# Substitutions in an antibody Fv against a Pasteurella STAS-like protein

The surface covered by this antibody Fv lay mostly in the N-terminal part of its target, a STAS-like domain-containing protein from Pasteurella. It took in a strand, two helical stretches and nearby loops, with hydrophobic and charged side chains close together.

Target sequence: METVKILEILGDSPMARSQAKTIAKILPHQGNIQVDFKDVQIVGQGFADQLFRVFKNEHPNVNLIPINMSEDVEFMVRHVGGI

Starting Fv: VH: QVQLVQSGAEVKKPGSSVKVSCKASGGSFNYFIIGWVRQAPGQGLEWVGSVIAKADLTNYARKFQGRVTITADKSSNIAYMELTSLRFEDTAVYYCARVGKVVLKPDSDEYYSAMYVWGQGTTVTVSS VL: QSALTQPPSASGSPGQSVTISCTGTYNDSVYINYISWYQQHAGKVPKLMIFEVSKRASGVPDRFSGSKSGNTASLTVSGLQAEDEADYYCSSRDKKEATYVFGGGTKLTVL

Computed backbone of the complex, before any changes:
């Protein structure tokens, strides 16, 4: 199972949809992919929506599995219906 | 087995620009963070910036913002660092390094958040 | 001034242990959990020794170890040998800018 580490690419507070689109350029477009939020403090609603709803709808053969979420990150990912 | 080979030494005048290249062998640059680190004579290591070719994403240390441009040619596996408006204090050895892969496989031996492969360095001398 | 502070020098006799510290200078500016350590012999390129505080890079002897306590990471070199004489740098991620910082370096002398 491949893993993408958000902190290394975007830092601790990705907020914008454009940052989620940057991650989408890197992601495999099929299979189970872990999205590692270790040490990410917070994410924006736009970021979470673009990555966990919009990207998933565009690529139905991908399954993004968020891991190591803070309470604030998990709240936002659940808020946009990502898990 | 993985190697980074850099371009040769440069002598430049103040106010000019330099562009250093870094070619990778043994794998694609596209999914790696390629970083640039410099070391002035008798001084410590200093981070300049990085690029992720697949994402077209660059990050620059604040000190170099506005004077540095880091690029990558995905097809040739060559990264470039260009530093403009050169000053005497820009005299240094400039290293490229692979910081890590942004997509990791479970059995990968790639190190995360560390500079584990270094180029040989490129000496840039700013002299009048 | 760097966000990571190291002593400028350290020394020990052959067979002894030496510990080099690396302390976050600006509160909450760097991730101590991502500290890496680099060895640089005079005139050579840096070599990764330790990453993620305590993990040894491939081929690094187990007499090199890393640890952390609070806002300080430490590199310990046990069973000190003459070839351990080098400059040692710590490095970590900046929390805000997705960039790296280096400590000022420590010159280790074997007496």
């Amino acid at each position: 199972m491949e893993t993408v580490k958000i902190l290394e690419i975007l830092g601790d507070s990705p907020m914008a949809r454009s940052q989620a689109k940057t991650i989408a350029k890197i992601l495999p477009h099929q299979g189970n992919i872990q999205v590692d939020f270790k040490d990410v403090q917070i994410v924006g609603q736009g970021f979470a929506d673009q990555l966990f709803r919009v990207f998933k709808n565009e690529h139905p053969n991908v399954n993004l599995i968020p891991i190591n979420m803070s309470e604030d990150v998990e709240f936002m990912v659940r808020h946009v219906g990502g898990i | 087995q993985v190697q980074l080979v850099q371009s040769g030494a440069e002598v430049k005048k103040p106010g000019s620009s330099v562009k250093v290249s870094c070619k990778a062998s043994g794998g694609s640059f596209n999914y790696f963070i390629i970083g640039w680190v410099r070391q002035a004579p008798g001084q410590g290591l200093e981070w300049v910036g990085s690029v992720i070719a697949k994402a077209d994403l660059t990050n620059y240390a604040r000190k170099f913002q506005g004077r540095v441009t880091i690029t990558a040619d995905k097809s040739s596996n060559i990264a470039y660092m260009e530093l403009t408006s050169l000053r005497f204090e820009d005299t240094a050895v400039y290293y490229c390094a692979r910081v890590g892969k942004v997509v990791l496989k479970p059995d990968s031996d790639e190190y995360y958040s560390a500079m584990y492969v270094w180029g040989q360095g490129t000496t840039v001398t700013v002299s009048s | 001034q760097s966000a990571l502070t190291q002593p400028p020098s350290a020394s020990g006799s052959p067979g002894q242990s030496v510990t080099i510290s690396c302390t976050g200078t600006y509160n909450d500016s760097v991730y101590i959990n991502y500290i890496s350590w680099y060895q640089q012999h005079a005139g050579k390129v840096p070599k990764l020794m330790i990453f993620e505080v305590s993990k040894r890079a491939s081929g690094v002897p187990d007499r090199f170890s890393g640890s952390k306590s609070g806002n300080t990471a430490s590199l310990t070199v046990s069973g000190l040998q003459a070839e351990d004489e080098a400059d040692y740098y710590c490095s970590s991620r900046d929390k805000k800018e997705a960039t790296y910082v280096f400590g000022g370096g420590t010159k280790l002398t074997v007496l």

All structures and outcomes here were computed, and no affinity was measured. Binder residues carry HC (heavy chain) or LC (light chain), and unprefixed residues belong to the target. Numbering is sequential along each chain. Each trial was compared with the parent, the best design at that point.

In the starting model, CDR-H3 ran along the target's strand, CDR-H2 covered I9, T22, K25 and I26, and CDR-L1 met L7, D12 and D39. Both chains contacted E8.

## Trial 1: HC S28→T

The HC S28→T variant was predicted to bind less tightly than the parent. Neither serine nor threonine made steady target contact from this CDR-H1 position. A salt bridge between HC D56 and K25 disappeared elsewhere, but the contacts did not explain how an added methyl group would cause that. Serine stayed.

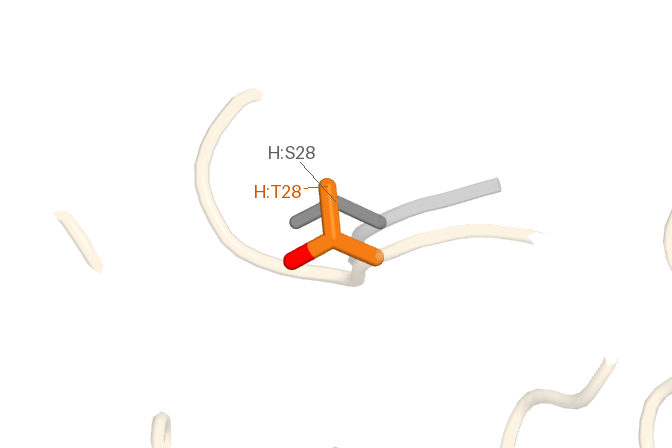
HC S28→T, with no target residue close enough to draw; close-ups show the old side chain in gray, the new in orange and target residues in blue. Each close-up shows one of several predicted models, with close polar atoms joined by dashes; the text follows the consensus of the predictions, so the two can differ.

## Trial 2: HC Y112→E

HC Y112→E was, by prediction, probably a neutral change. The CDR-H3 tyrosine had rested against K5 and E8. Glutamate lost the E8 contact but still touched K5 and formed a salt bridge with it, so the charge pair may have offset the lost packing. It was not carried forward.

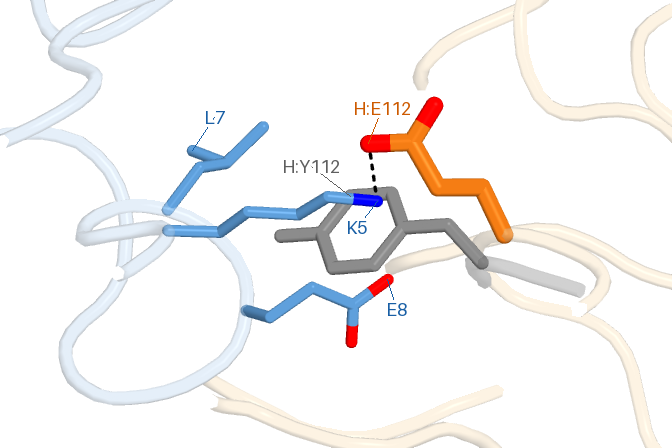
HC Y112→E with target K5, L7 and E8.

## Trial 3: HC K54→F

HC K54→F was a large predicted regression from the parent and was dropped. In CDR-H2, lysine had lain against K25 and I26, whereas the phenylalanine variant could not be placed reliably on the target. A rigid ring may have fitted poorly where a flexible chain could pack and still turn its charge toward water.

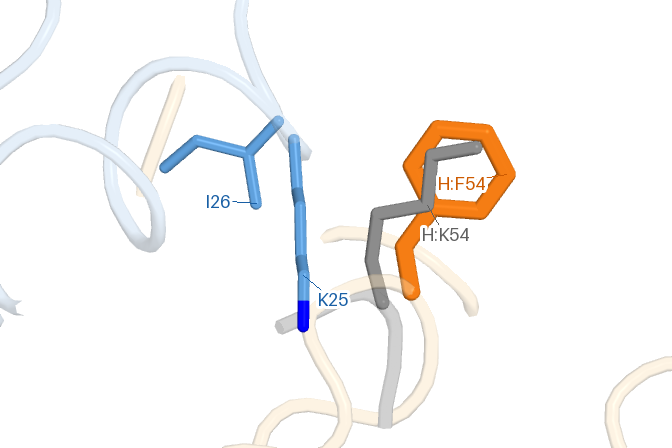
HC K54→F with target K25 and I26.

## Trial 4: HC I33→V

The HC I33→V variant was expected to bind far less tightly than the parent. This CDR-H1 isoleucine had packed against E8, and valine gave no dependable binding geometry. The two differ by only one carbon, which suggested that a close fit mattered here. Isoleucine stayed.

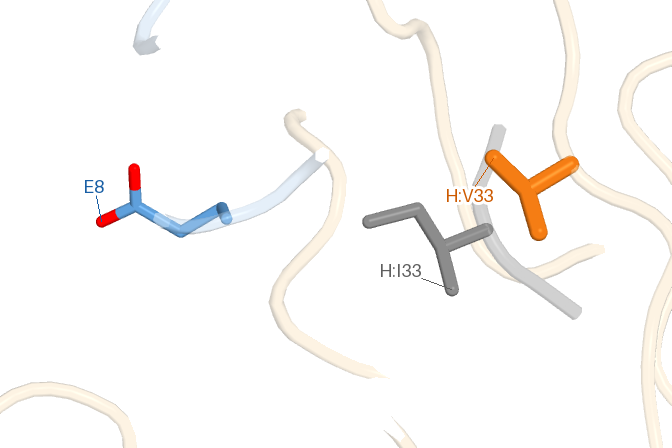
HC I33→V with target E8.

## Trial 5: LC R93→Y

LC R93→Y probably made a much worse binder, according to the modelling, and was discarded. The CDR-L3 arginine had touched L7 and E8, hydrogen-bonded to the L7 backbone and formed a salt bridge with E8. With tyrosine, no convincing complex emerged, plausibly because the ring offered neither positive charge nor flexible reach.

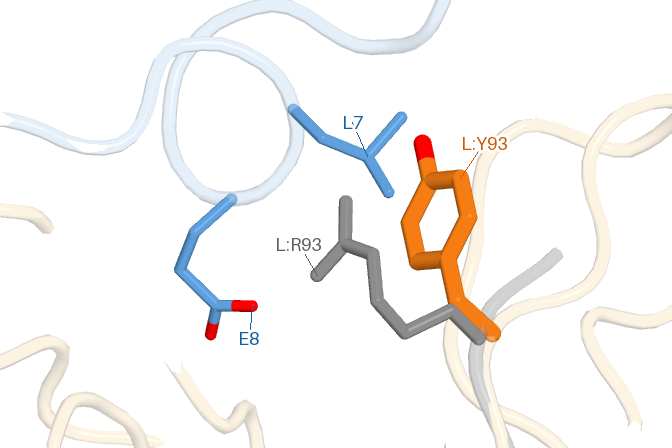
LC R93→Y, laid onto the parent's pose, with target L7 and E8.

## Trial 6: HC L104→E

HC L104→E was a computed step back from the parent. Leucine in CDR-H3 had made a backbone-to-backbone hydrogen bond with T3 and leaned on K5. Glutamate kept that bond and exchanged the packing for a salt bridge, while HC V102 gained a backbone hydrogen bond with K5.

However, the HC D56 bridge to K25 vanished, as did the packing of HC Y112 against E8 and LC Y34 against D39. Those scattered losses apparently outweighed an attractive new charge pair, and leucine stayed.

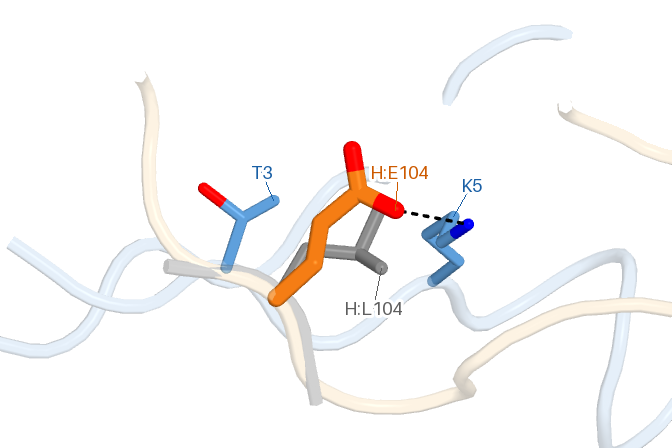
HC L104→E with target T3 and K5.

## Trial 7: HC L104→I

The HC L104→I variant was predicted to bind about as well as the parent. Isoleucine preserved both the T3 backbone bond and the packing against K5. Together with the glutamate result, this suggested that the site suited an aliphatic side chain, with little regard for its branching. The parent was unchanged.

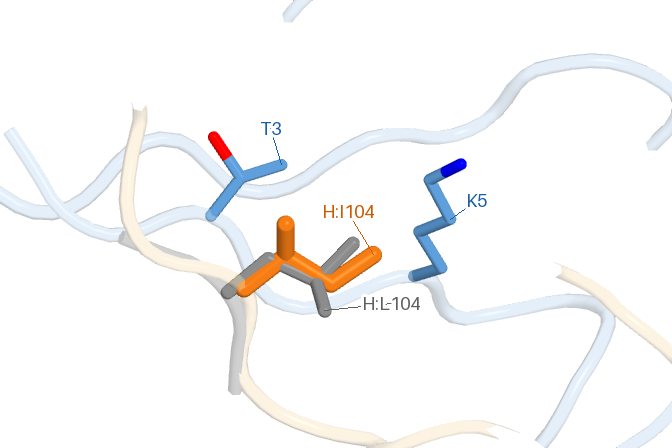
HC L104→I with target T3 and K5.

## Trial 8: LC R93→K

LC R93→K probably made little difference to predicted binding. Lysine kept arginine's packing and salt bridge with E8 but lost its L7 contacts. The LC Y31 hydrogen bond to D12 and the LC Y34 packing against D39 also went. A long, positive side chain seemed sufficient, though arginine was retained.

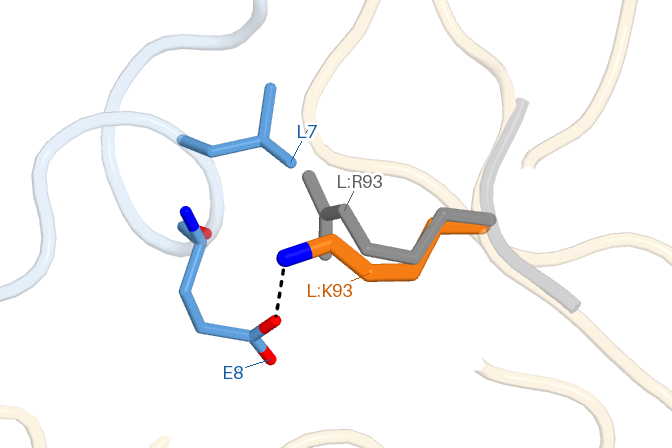
LC R93→K with target L7 and E8.

## Trial 9: HC V102→P

HC V102→P marked a steep fall from the parent in modelled binding. The CDR-H3 valine had covered hydrophobic I9 and I26, and the proline variant's placement was uncertain. Proline restricts the backbone and removes its amide hydrogen, so it may have distorted the loop beside the target's strand. Valine stayed.

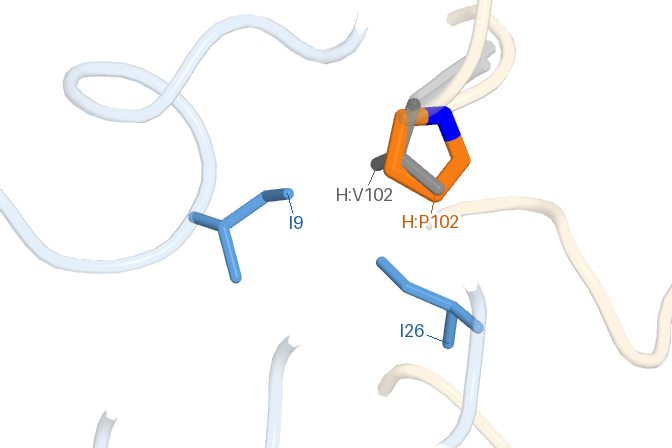
HC V102→P with target I9 and I26.

## Trial 10: LC Y31→E

The LC Y31→E variant was expected to bind about as tightly as the parent and was not kept. The CDR-L1 tyrosine had packed against L7 and D39, with hydrogen bonds to D12 and the D39 backbone. Glutamate gave these up and put a like charge near D39. A new backbone hydrogen bond between LC K95 and D12 may have compensated.

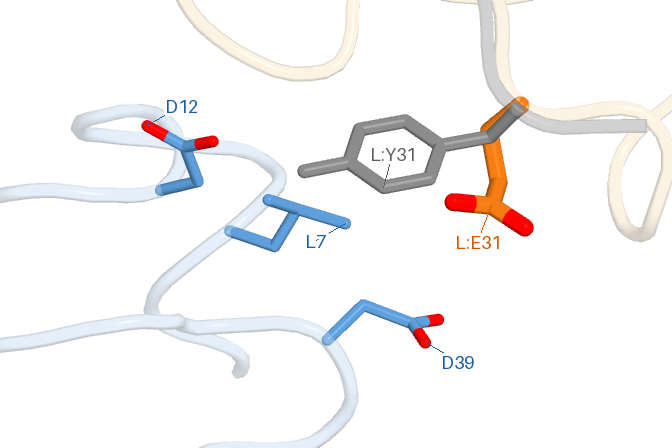
LC Y31→E with target L7, D12 and D39.

## Trial 11: LC Y31→F

LC Y31→F was, by prediction, probably a better binder, and it became the parent. Phenylalanine held none of tyrosine's contacts steadily in this model, but the backbone bond between LC K95 and D12 appeared again. One reading was that replacing tyrosine allowed that bond, and that phenylalanine did so without glutamate's repulsion from D39.

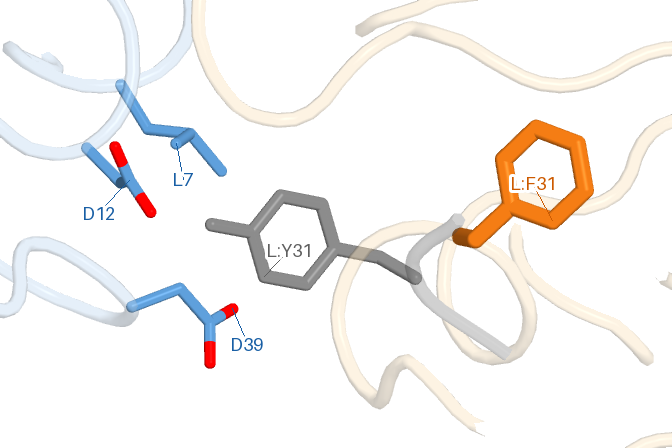
LC Y31→F with target L7, D12 and D39.

## Trial 12: LC A98→P

LC A98→P was a predicted improvement on the parent and was carried forward alongside LC Y31→F. Alanine in CDR-L3 had only grazed E8 and I9. Proline settled against L10, and LC R93 gained a hydrogen bond to the L10 backbone. The ring likely supplied hydrophobic contact and may also have steadied the loop.

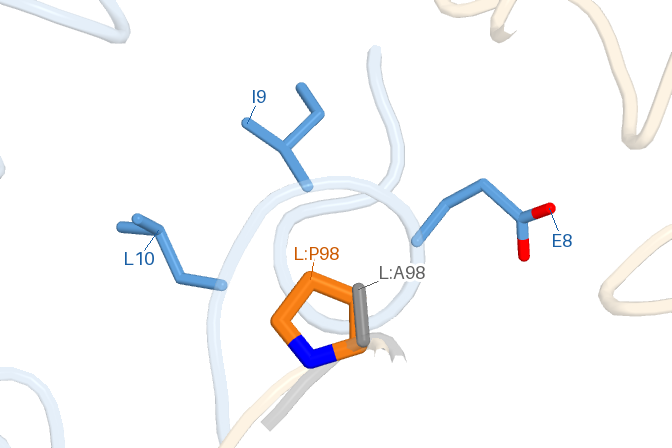
LC A98→P with target E8, I9 and L10.

## Trial 13: HC K101→A

The HC K101→A variant was computed to bind about as well as the parent. The CDR-H3 lysine had no lasting target contact, and alanine merely brushed E8, so there was apparently little to lose or gain. Lysine stayed.

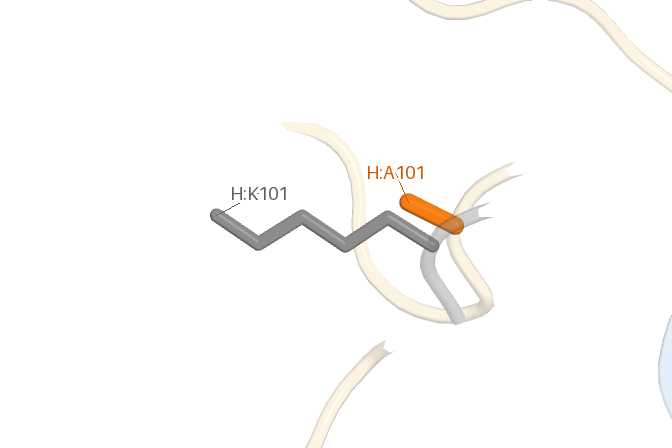
HC K101→A, with no target residue close enough to draw.

## Trial 14: HC D107→E

HC D107→E was probably neutral for predicted binding and was not adopted. Neither acid engaged the target steadily from this part of CDR-H3, consistent with an extra methylene mattering little.

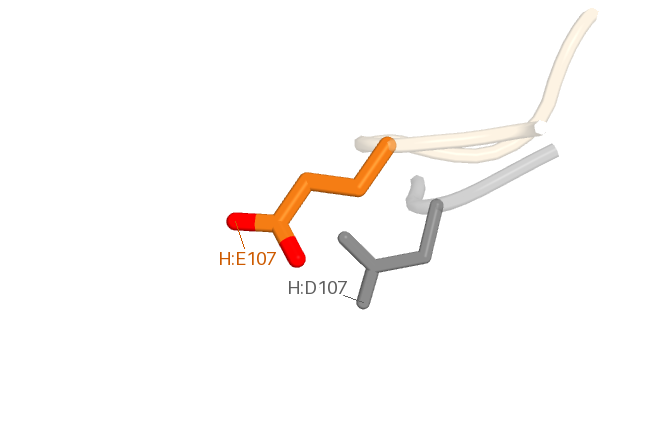
HC D107→E, with no target residue near enough to show.

## Trial 15: HC G100→M

HC G100→M was a severe predicted regression from the parent. The CDR-H3 glycine had made only glancing contact with E8, and methionine left the complex without a trustworthy arrangement. There may have been no room for a large side chain, or the loop may have needed glycine's backbone freedom. Glycine stayed.

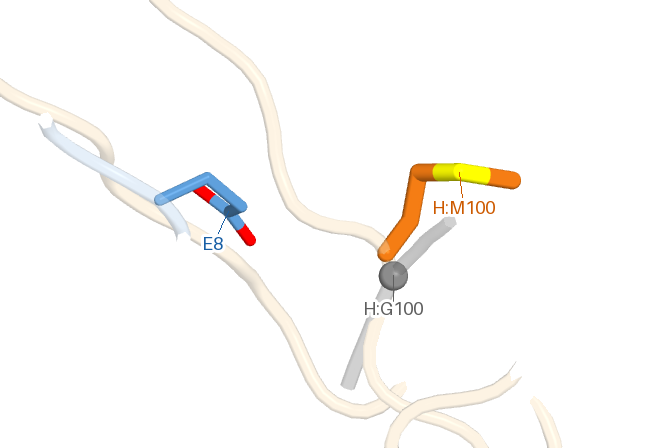
HC G100→M, laid onto the parent's pose, with target E8.

## Trial 16: LC R93→I

The LC R93→I variant was expected to bind much less tightly than the parent and was dropped. In this parent, arginine touched L7 and hydrogen-bonded to the backbones of L7 and L10. The isoleucine variant could not be positioned reliably. Since lysine had been tolerated and tyrosine had not, the site seemed to need a long, positively charged hydrogen-bond donor.

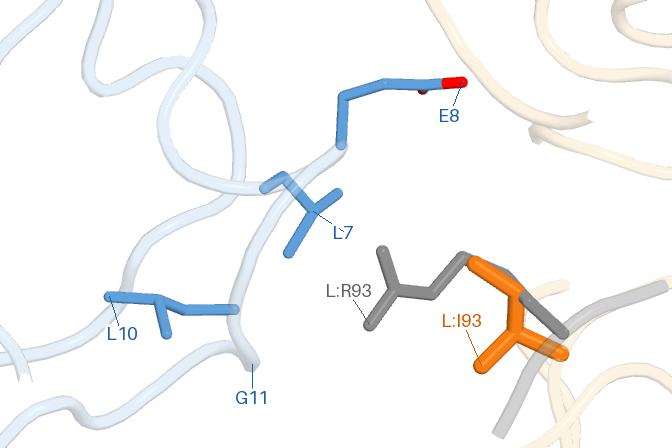
LC R93→I, laid onto the parent's pose, with target L7, E8, L10 and G11.

## The final design and what this target wants

The best design combined LC Y31→F + LC A98→P and was predicted to bind far better than the starting Fv.

Final Fv: VH: QVQLVQSGAEVKKPGSSVKVSCKASGGSFNYFIIGWVRQAPGQGLEWVGSVIAKADLTNYARKFQGRVTITADKSSNIAYMELTSLRFEDTAVYYCARVGKVVLKPDSDEYYSAMYVWGQGTTVTVSS VL: QSALTQPPSASGSPGQSVTISCTGTYNDSVFINYISWYQQHAGKVPKLMIFEVSKRASGVPDRFSGSKSGNTASLTVSGLQAEDEADYYCSSRDKKEPTYVFGGGTKLTVL

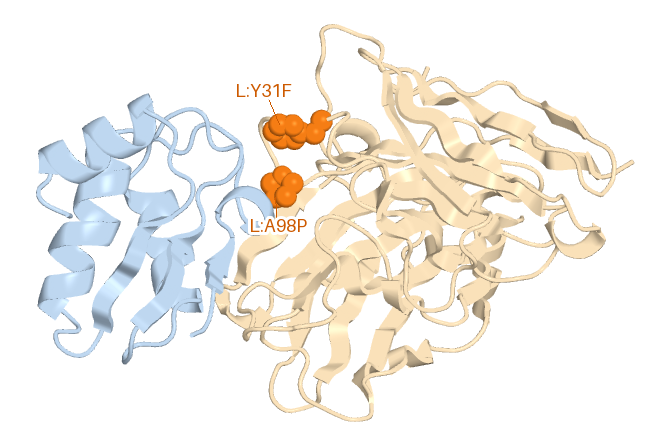
The final complex, with the target in pale blue, the binder in pale orange and the side chains of LC Y31→F + LC A98→P as orange spheres.

In its confidently modelled interface, LC F31 lay against L7, LC P98 covered L10, and D12 was held by the LC K95 backbone and a salt bridge from LC K96. The HC D56 bridge to K25 was absent, so it was evidently dispensable.

The predictions favored a close fit around the target's L7 to L10 stretch and I26: isoleucine at HC 33, valine at HC 102, glycine at HC 100 and lysine over phenylalanine at HC 54. Along the strand, they favored leucine or isoleucine at HC 104, with its backbone paired to T3. On the light chain, they favored a long, positive side chain at LC 93, phenylalanine at LC 31 and proline at LC 98.

They argued against trimming HC 33, adding bulk at HC 54 or HC 100, placing proline at HC 102 or removing the charge at LC 93. New salt bridges to K5 brought no predicted gain when they came at the cost of existing packing.